# Designing a minibinder against adenylyl-sulfate kinase

Our target is adenylyl-sulfate kinase from Gammaproteobacteria.

Target sequence: MNPVTEGRIDPPRVIYITGIDGSGKSTVSEHLAARLREAGYEVDILWLRFNHVISKPLLGLCRVLGLTRYEVRDGIRVGYHDFYRSKIVSWLFIFSQYLDALRVRYLKLGPRLAGDGKVIILDRYVYDILIDVMTDTRINDLHRGRVGRAFKRLLPQGVVTILVNRDLERVLEVRPEGRVDDNFLRRYEFYKELAEDPSVNTIHNDSSLDSLLDAAEYVAGIRQ

Starting binder sequence: GKEEEFKEKAKKMYDLEDTGGSLEDAIEIIKLYYELDEIAKDSDVLKEAMEYIYYGIYYDFKF

Here is the predicted structure of the unmutated complex.
Amino acid sequence: MNPVTEGRIDPPRVIYITGIDGSGKSTVSEHLAARLREAGYEVDILWLRFNHVISKPLLGLCRVLGLTRYEVRDGIRVGYHDFYRSKIVSWLFIFSQYLDALRVRYLKLGPRLAGDGKVIILDRYVYDILIDVMTDTRINDLHRGRVGRAFKRLLPQGVVTILVNRDLERVLEVRPEGRVDDNFLRRYEFYKELAEDPSVNTIHNDSSLDSLLDAAEYVAGIRQ
Amino acid sequence: GKEEEFKEKAKKMYDLEDTGGSLEDAIEIIKLYYELDEIAKDSDVLKEAMEYIYYGIYYDFKF
Repeated sequence: MNPVTEGRIDPPRVIYITGIDGSGKSTVSEHLAARLREAGYEVDILWLRFNHVISKPLLGLCRVLGLTRYEVRDGIRVGYHDFYRSKIVSWLFIFSQYLDALRVRYLKLGPRLAGDGKVIILDRYVYDILIDVMTDTRINDLHRGRVGRAFKRLLPQGVVTILVNRDLERVLEVRPEGRVDDNFLRRYEFYKELAEDPSVNTIHNDSSLDSLLDAAEYVAGIRQ
Repeated sequence: GKEEEFKEKAKKMYDLEDTGGSLEDAIEIIKLYYELDEIAKDSDVLKEAMEYIYYGIYYDFKF
């Protein structure tokens, strides 16, 4: 038997970390990046939270159209994109989000995939975009049809998708605005549904930090 | 620095959302979205703050 496992890891080229805000995504991504760098890999973390370039004019124009509003609840200002009130705006939003995802896939992610020896860690990509879109348009089955398939085709080949799951009450301790934001609960339920997808590797942040990080390492191919 | 510039522009955006409704206000909000993205692009703390901006949630930025 050749003892070839010690010091060897075989990570995927792309690790996609998803989950609701407050689940522990940043902790997982920073840990995996550190472990991969210790093993000699170059690691890029792509923070894709702000990929609303093509969508920004629509967001601003919805102010004039009366499709944005805010409420103050318990001293917390909560904004809403009521796109579901207009089928035209809903589908413009879906289309613009898809164009922004295409831009990200080919202008940000693509060049990094061409680099040798790099591992890329993604935050907030196609599943997160779909969940935001379903939340704001209230078209709750977009992910099951042609739109969902179009977004999923933007996943790079060989991606390992990790969903960080956490009990709702623990999430709300870190993100208390979620107690007054009706859309936060919608997003939480969509992420729970995502955990049922066999292409998604769910890890749980409901016990020790060490157990969370060990599970992440196992899924990412860093731990045997 | 960049954090103070971010806070000032975020406050301006919230003020426009509270009082505005004109096309000129919408144009300024669009400009502020792009400016905030540029300020935040190299800062993990500011990238996290942009989520609050996108959702319109007031957050006392503690950076």

Every structure we discuss, and every rise or fall in binding, is a computed prediction that no measurement has confirmed.

## E17R

We begin in the binder's first helix with E17R, which is predicted to bind more weakly than the starting design. Glu17 lies against the target's Arg63 and forms a salt bridge with Arg77. Arginine puts a positive charge beside those positive side chains, a likely source of repulsion, and the mutant cannot be placed reliably on the target. The starting sequence remains our working design.

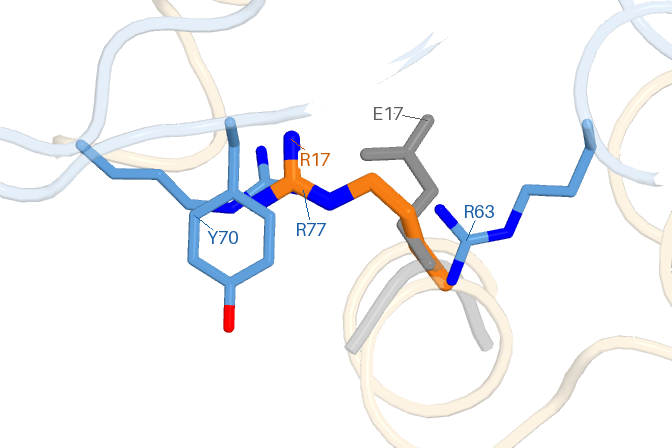
E17R laid onto the earlier design's pose, with the old side chain in gray, the new one in orange, and the target's Arg63, Tyr70 and Arg77 in blue. Throughout, dashed lines are the polar contacts of just the one model drawn; only those that persist from model to model count as bonds in the text.

## E17M

With E17M, computed binding also goes down, and the pose is again uncertain. Methionine is neutral, so repulsion cannot be the whole story. Both replacements remove the carboxylate that pairs with the target's Arg77, which suggests that the negative charge itself matters. We keep Glu17.

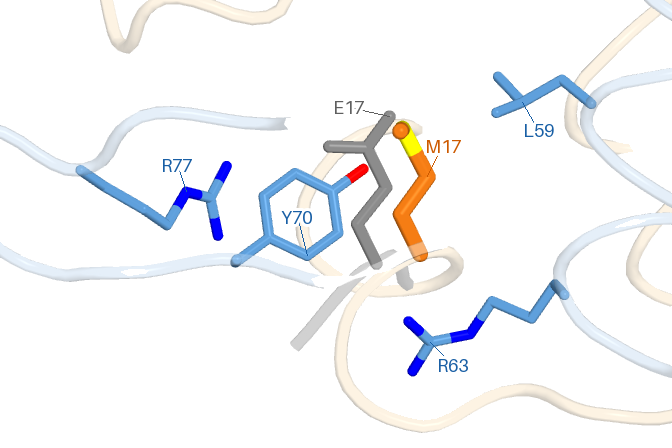
E17M near the target's Leu59, Arg63, Tyr70 and Arg77.

## L46V

L46V, in the binder's third helix, leaves predicted affinity about where it was. Leu46 only grazes the target's Phe50, and the shorter valine makes no lasting contact, so there seems to be little to lose here. Leucine stays.

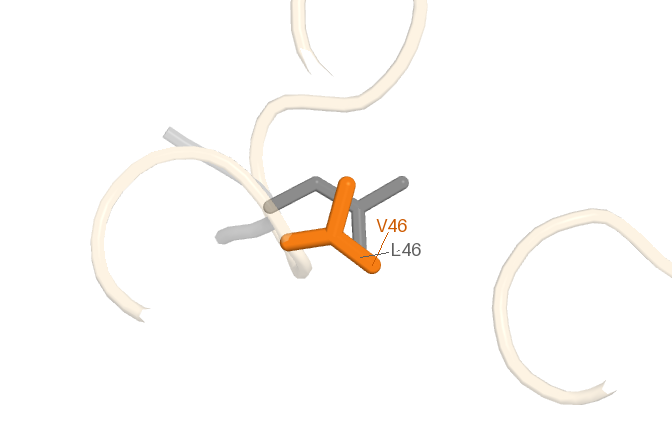
L46V, with no target residue close enough to be drawn.

## Y58K

Next comes Y58K, in the loop after the third helix, and this mutant is predicted to bind better. Tyr58 rests against Arg77, on a target strand, and their backbones share a hydrogen bond. Lysine preserves both interactions. Farther away, the binder's Leu23 and Ile30 gain contacts with the target's Val64 and Leu61, while its Tyr14 stops leaning on Arg77. The binder may be settling differently, but the local contacts do not explain the gain. Y58K enters the working design.

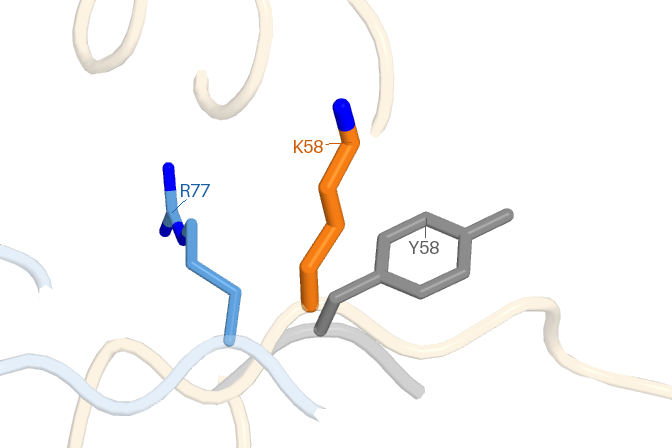
Y58K beside the target's Arg77.

## L23Y and K47R

When we combine L23Y and K47R, predicted affinity decreases. In the binder's second helix, Leu23 touches the target's Val64, and in the third, Lys47 lies against the target's Trp47. Both replacements are bulkier and might fit poorly, but the mutant has no dependable pose, and we cannot tell which is responsible. Neither is kept.

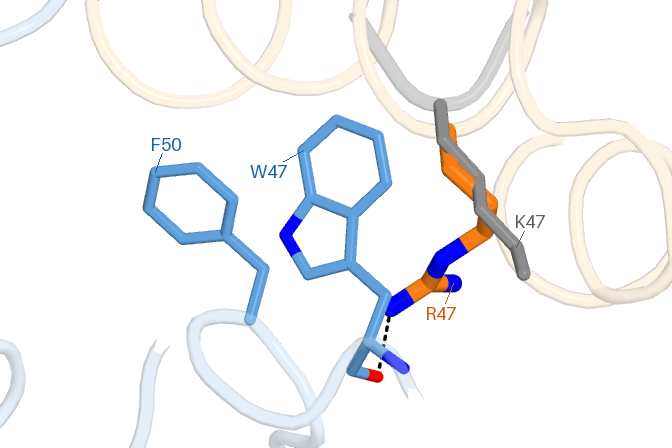
K47R with the target's Trp47 and Phe50.

## E17M and G20P

Pairing E17M with G20P sends computed binding sharply down, with no trustworthy placement on the target. In the working design, Glu17 engages the target's Tyr70 and Arg77, and the backbones of Glu17 and the loop residue Gly20 both hydrogen-bond to the target's Arg63. Methionine removes the charge, as before, and proline may restrict a turn that needs glycine's freedom. We have not seen G20P alone, so its share is uncertain. We drop both.

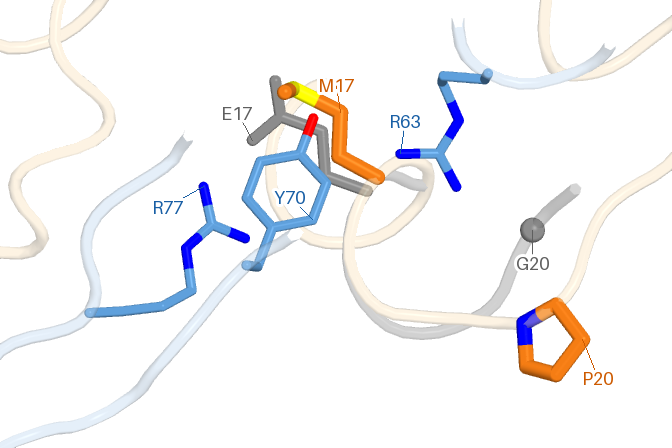
E17M and G20P laid onto the earlier design's pose, near the target's Arg63, Tyr70 and Arg77.

## Y33W

Y33W, in the second helix, is predicted to bind more tightly. Tyr33 rests on the target's Lys56, and tryptophan holds that contact while also reaching Leu59. The larger ring probably covers more of the nonpolar surface of this target helix. Some neighboring contacts with the target's Leu61 and Val64 disappear, but we come out ahead, and Trp33 joins the working design.

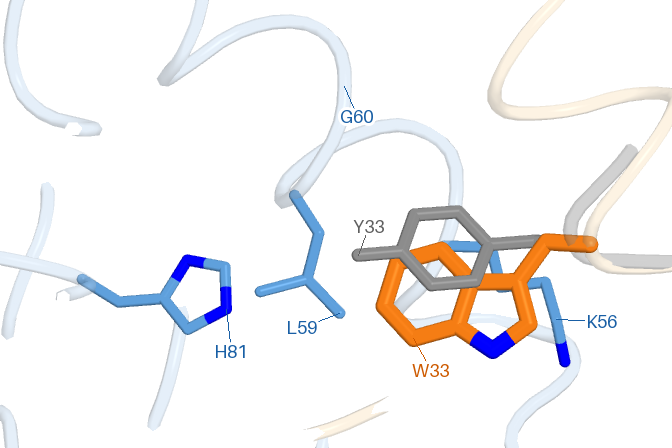
Y33W among the target's Lys56, Leu59, Gly60 and His81.

## E51G

E51G makes no appreciable difference to computed binding. Here Glu51, in the third helix, touches the target's Phe50 and forms salt bridges with Arg124 and Arg175, but it also sits near the target's negatively charged Asp21. Glycine only brushes Arg49 and Phe50. Perhaps giving up the attraction and relieving the repulsion cancel out. We retain Glu51.

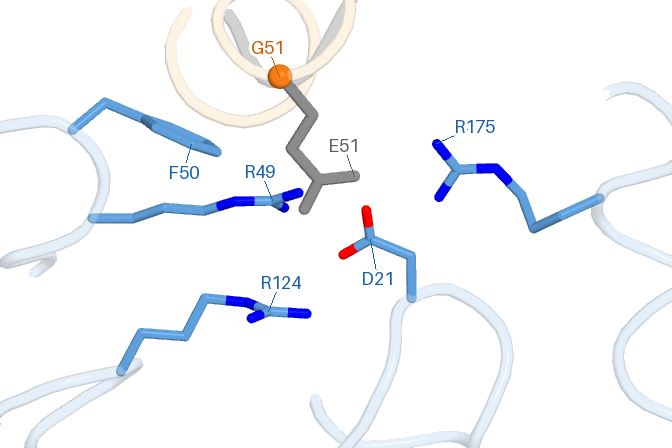
E51G with the target's Asp21, Arg49, Phe50, Arg124 and Arg175.

## D18Q and D37F

The mutant carrying D18Q and D37F is predicted to bind far worse. Asp18, in the first helix, forms a salt bridge with the target's Arg77, and Asp37, in the second, forms one with the target's Lys56. Neither glutamine nor phenylalanine supplies that charge, and no convincing pose emerges. The lost ion pairs are a plausible cause, though we cannot weigh them separately. Both aspartates stay.

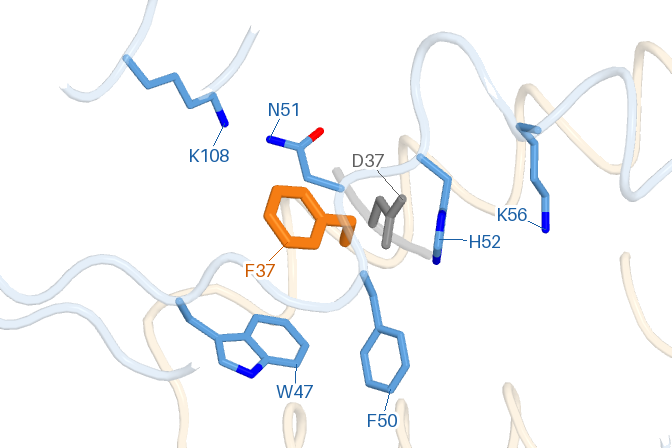
D37F near the target's Trp47, Phe50, Asn51, His52, Lys56 and Lys108.

## D44N

Predicted affinity holds roughly steady with D44N. Asp44, in the third helix, sits near the like charge of the target's Glu30. Asparagine removes that pairing and touches the target's Trp47, but the binder's Glu48 loses its own contact with that ring. It looks like an even trade, and we pass it over.

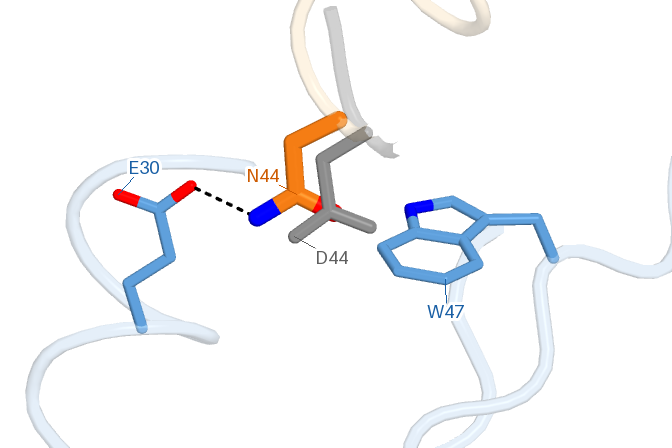
D44N with the target's Glu30 and Trp47.

## G21R and I57T

Now we change two loop positions with G21R and I57T, and predicted affinity increases greatly. Ile57 touches the target's Val78 and Glu177. Threonine stays against Val78, lets go of Glu177 and adds a hydrogen bond to the backbone of Gly79. A small, branched side chain with a hydroxyl is well suited to meeting a strand in this way.

Gly21 skims the target's Arg63 and Val64, and Arg21 skims only Val64. Nearby, the binder's Glu17 gains a salt bridge to Arg63, although some backbone hydrogen bonds to that arginine are lost. The threonine offers the easier explanation, but neither replacement is tested alone, so they share the credit. Both go into the working design.

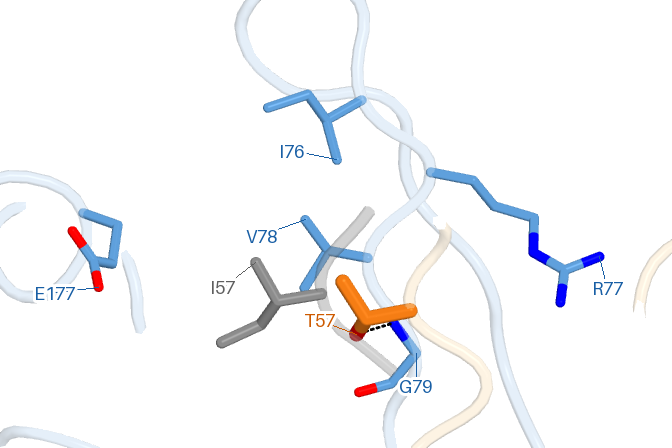
I57T beside the target's Ile76, Arg77, Val78, Gly79 and Glu177.

## K47Y and I53V

Together, K47Y and I53V in the third helix are predicted to bind much more weakly. Where Lys47 touches the target's Trp47, tyrosine touches Trp47 and Arg49 and hydrogen-bonds to their backbones. Val53 keeps the backbone hydrogen bond that Ile53 makes to the target's Arg63. In the binder's loop, however, Thr57 loses its bond to the target's Gly79, and Lys58 no longer lies against Arg77. Gains in one place may be costing the fit in another. We take neither replacement.

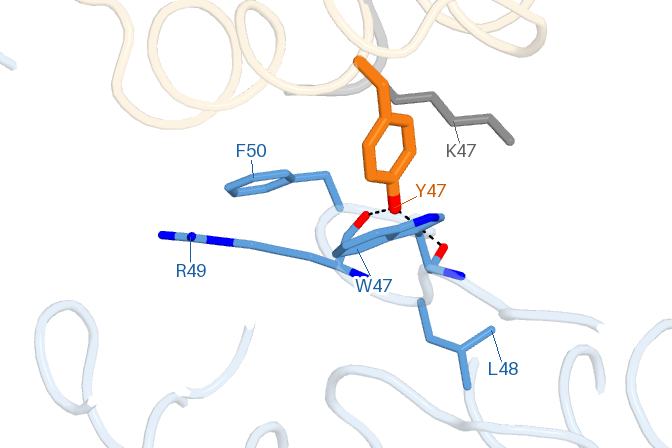
K47Y with the target's Trp47, Leu48, Arg49 and Phe50.

## V45K

V45K lowers computed binding. Neither valine nor lysine at this third-helix position makes a persistent contact with the target. The binder's Tyr14 loses its backbone hydrogen bond to the target's Arg77, but the contacts give no direct reason for the decline. We keep Val45.

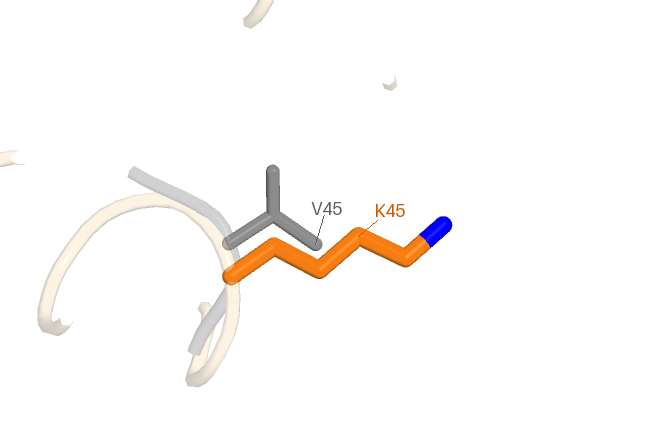
V45K, with no target residue near enough to be shown.

## K47Y

On its own, K47Y is predicted to bind far worse, so it needs no help from I53V to do harm. Lysine's contact with the target's Trp47 gives way to tyrosine's contact with Arg49 and a hydrogen bond to that residue's backbone. The binder's Tyr14 again loses its bond to the target's Arg77. A rigid ring may shift the binder in a way that flexible lysine does not. Lys47 stays.

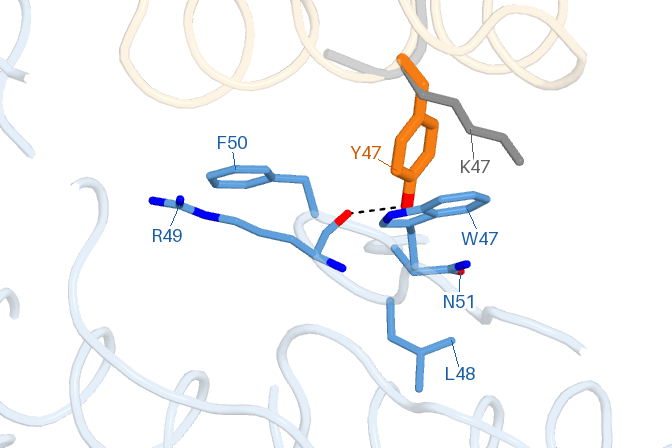
K47Y near the target's Trp47, Leu48, Arg49, Phe50 and Asn51.

## V45K and K47Y

With V45K and K47Y combined, predicted affinity falls steeply. Lys45 remains out of contact, while Tyr47 touches the target's Trp47 and Arg49 and bonds to their backbones. Since Trp47 is still engaged, losing that contact cannot be the general reason tyrosine fares badly. Elsewhere, the binder's Tyr14 loses its bond to the target's Arg77, and its Thr57 leaves the target's Val78. The working design is unchanged.

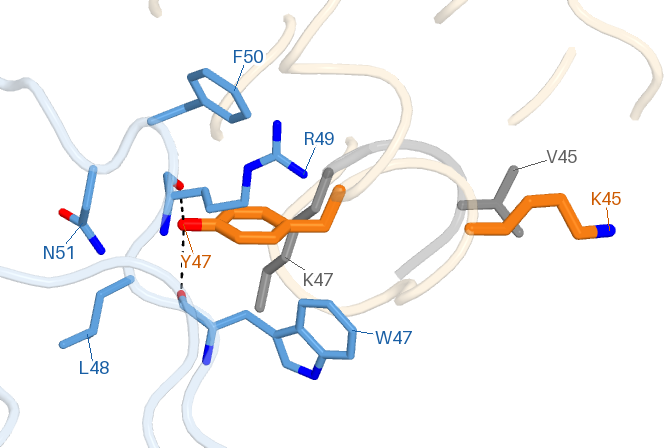
K47Y and V45K, with the target's Trp47, Leu48, Arg49, Phe50 and Asn51.

## D25N and K47Y

The pair D25N and K47Y is predicted to bind worse, though by less than K47Y alone. Asp25, in the second helix, makes a glancing contact with the target's Val64, which asparagine does not sustain. Tyr47 bonds to the backbones of the target's Trp47, Arg49 and Phe50. The binder's Arg21 and Tyr54 gain hydrogen bonds too, which may soften the loss, while its Tyr14 once more loses the bond to the target's Arg77. Extra hydrogen bonds do not guarantee a better prediction, and we set this mutant aside.

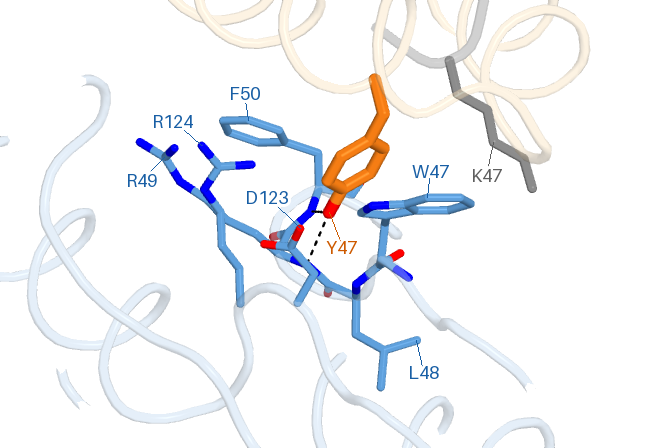
K47Y among the target's Trp47, Leu48, Arg49, Phe50, Asp123 and Arg124.

## V45K and E51G

Computed binding is essentially unchanged by V45K with E51G. Lys45 still has no stable partner on the target. Gly51 removes the charge near the target's Asp21 but gives up most of the contact with Phe50. The decline seen with V45K alone does not appear, and the contacts do not make clear why. We carry neither forward.

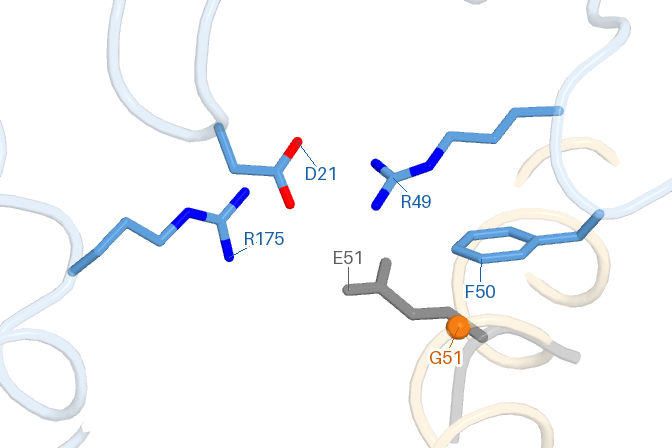
E51G with the target's Asp21, Arg49, Phe50 and Arg175.

## E51G

E51G alone, in the current working design, is predicted to bind about as well as its parent. Glycine again trades a firm contact with the target's Phe50 for a faint one and removes the like charge near Asp21. All the mutants with Gly51 come out level, suggesting that this side chain contributes little on balance. We leave Glu51 in place.

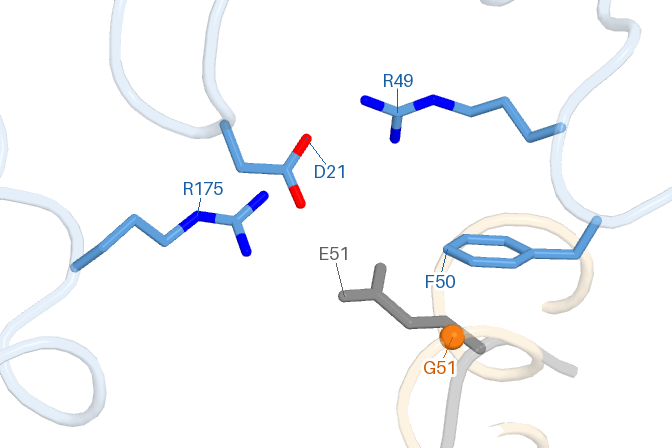
E51G beside the target's Asp21, Arg49, Phe50 and Arg175.

## What this target wants from a binder

Our best design carries G21R, Y33W, I57T and Y58K. It is predicted to bind far more tightly than the starting design, and its modelled interface is well defined.

Final binder sequence: GKEEEFKEKAKKMYDLEDTGRSLEDAIEIIKLWYELDEIAKDSDVLKEAMEYIYYGTKYDFKF

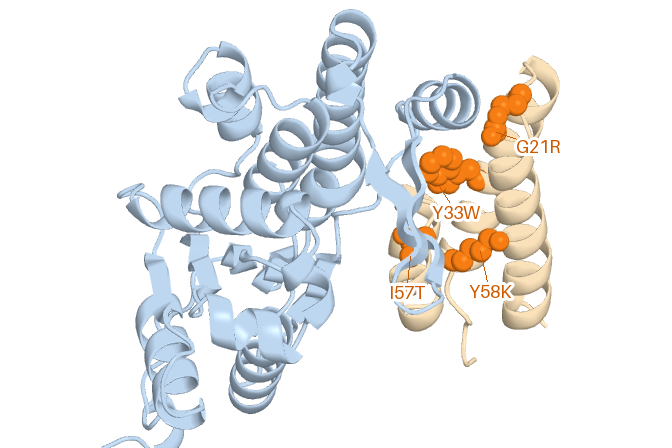
The whole final complex, with the target in pale blue, the binder in pale orange and the side chains that differ from the start as orange spheres.

The predictions favor acidic side chains facing the target's basic ones. The binder's Glu17 pairs with Arg63 and Arg77, its Asp18 with Arg77, and its Asp37 with Lys56. The evidence is clearest for Glu17, since the aspartates are only replaced together.

Along the target helix from Lys56 to Val64, they favor nonpolar coverage, especially a large aromatic ring at binder position 33, with the binder's Ala26, Ile29, Ile30 and Tyr34 alongside. The binder's Tyr54 and Tyr55 also lie against the target's His81, though we never vary them.

At the target strand from Arg77 to Gly79, the favored arrangement is a binder loop rich in hydrogen bonds, with backbone bonds from Gly56 and Lys58 and a small hydroxyl side chain at position 57. Remember that Thr57 is supported only in company with Arg21, and that the advantage of lysine over tyrosine at 58 is unexplained.

Binder positions 44, 46 and 51 tolerate the replacements tried, with no predicted gain. The predictions argue against removing the acids that face the target's Lys56, Arg63 and Arg77, and they caution against lysine at binder position 45. Most consistently, they favor keeping the flexible lysine at binder position 47 and avoiding tyrosine there, however attractive its new contacts look.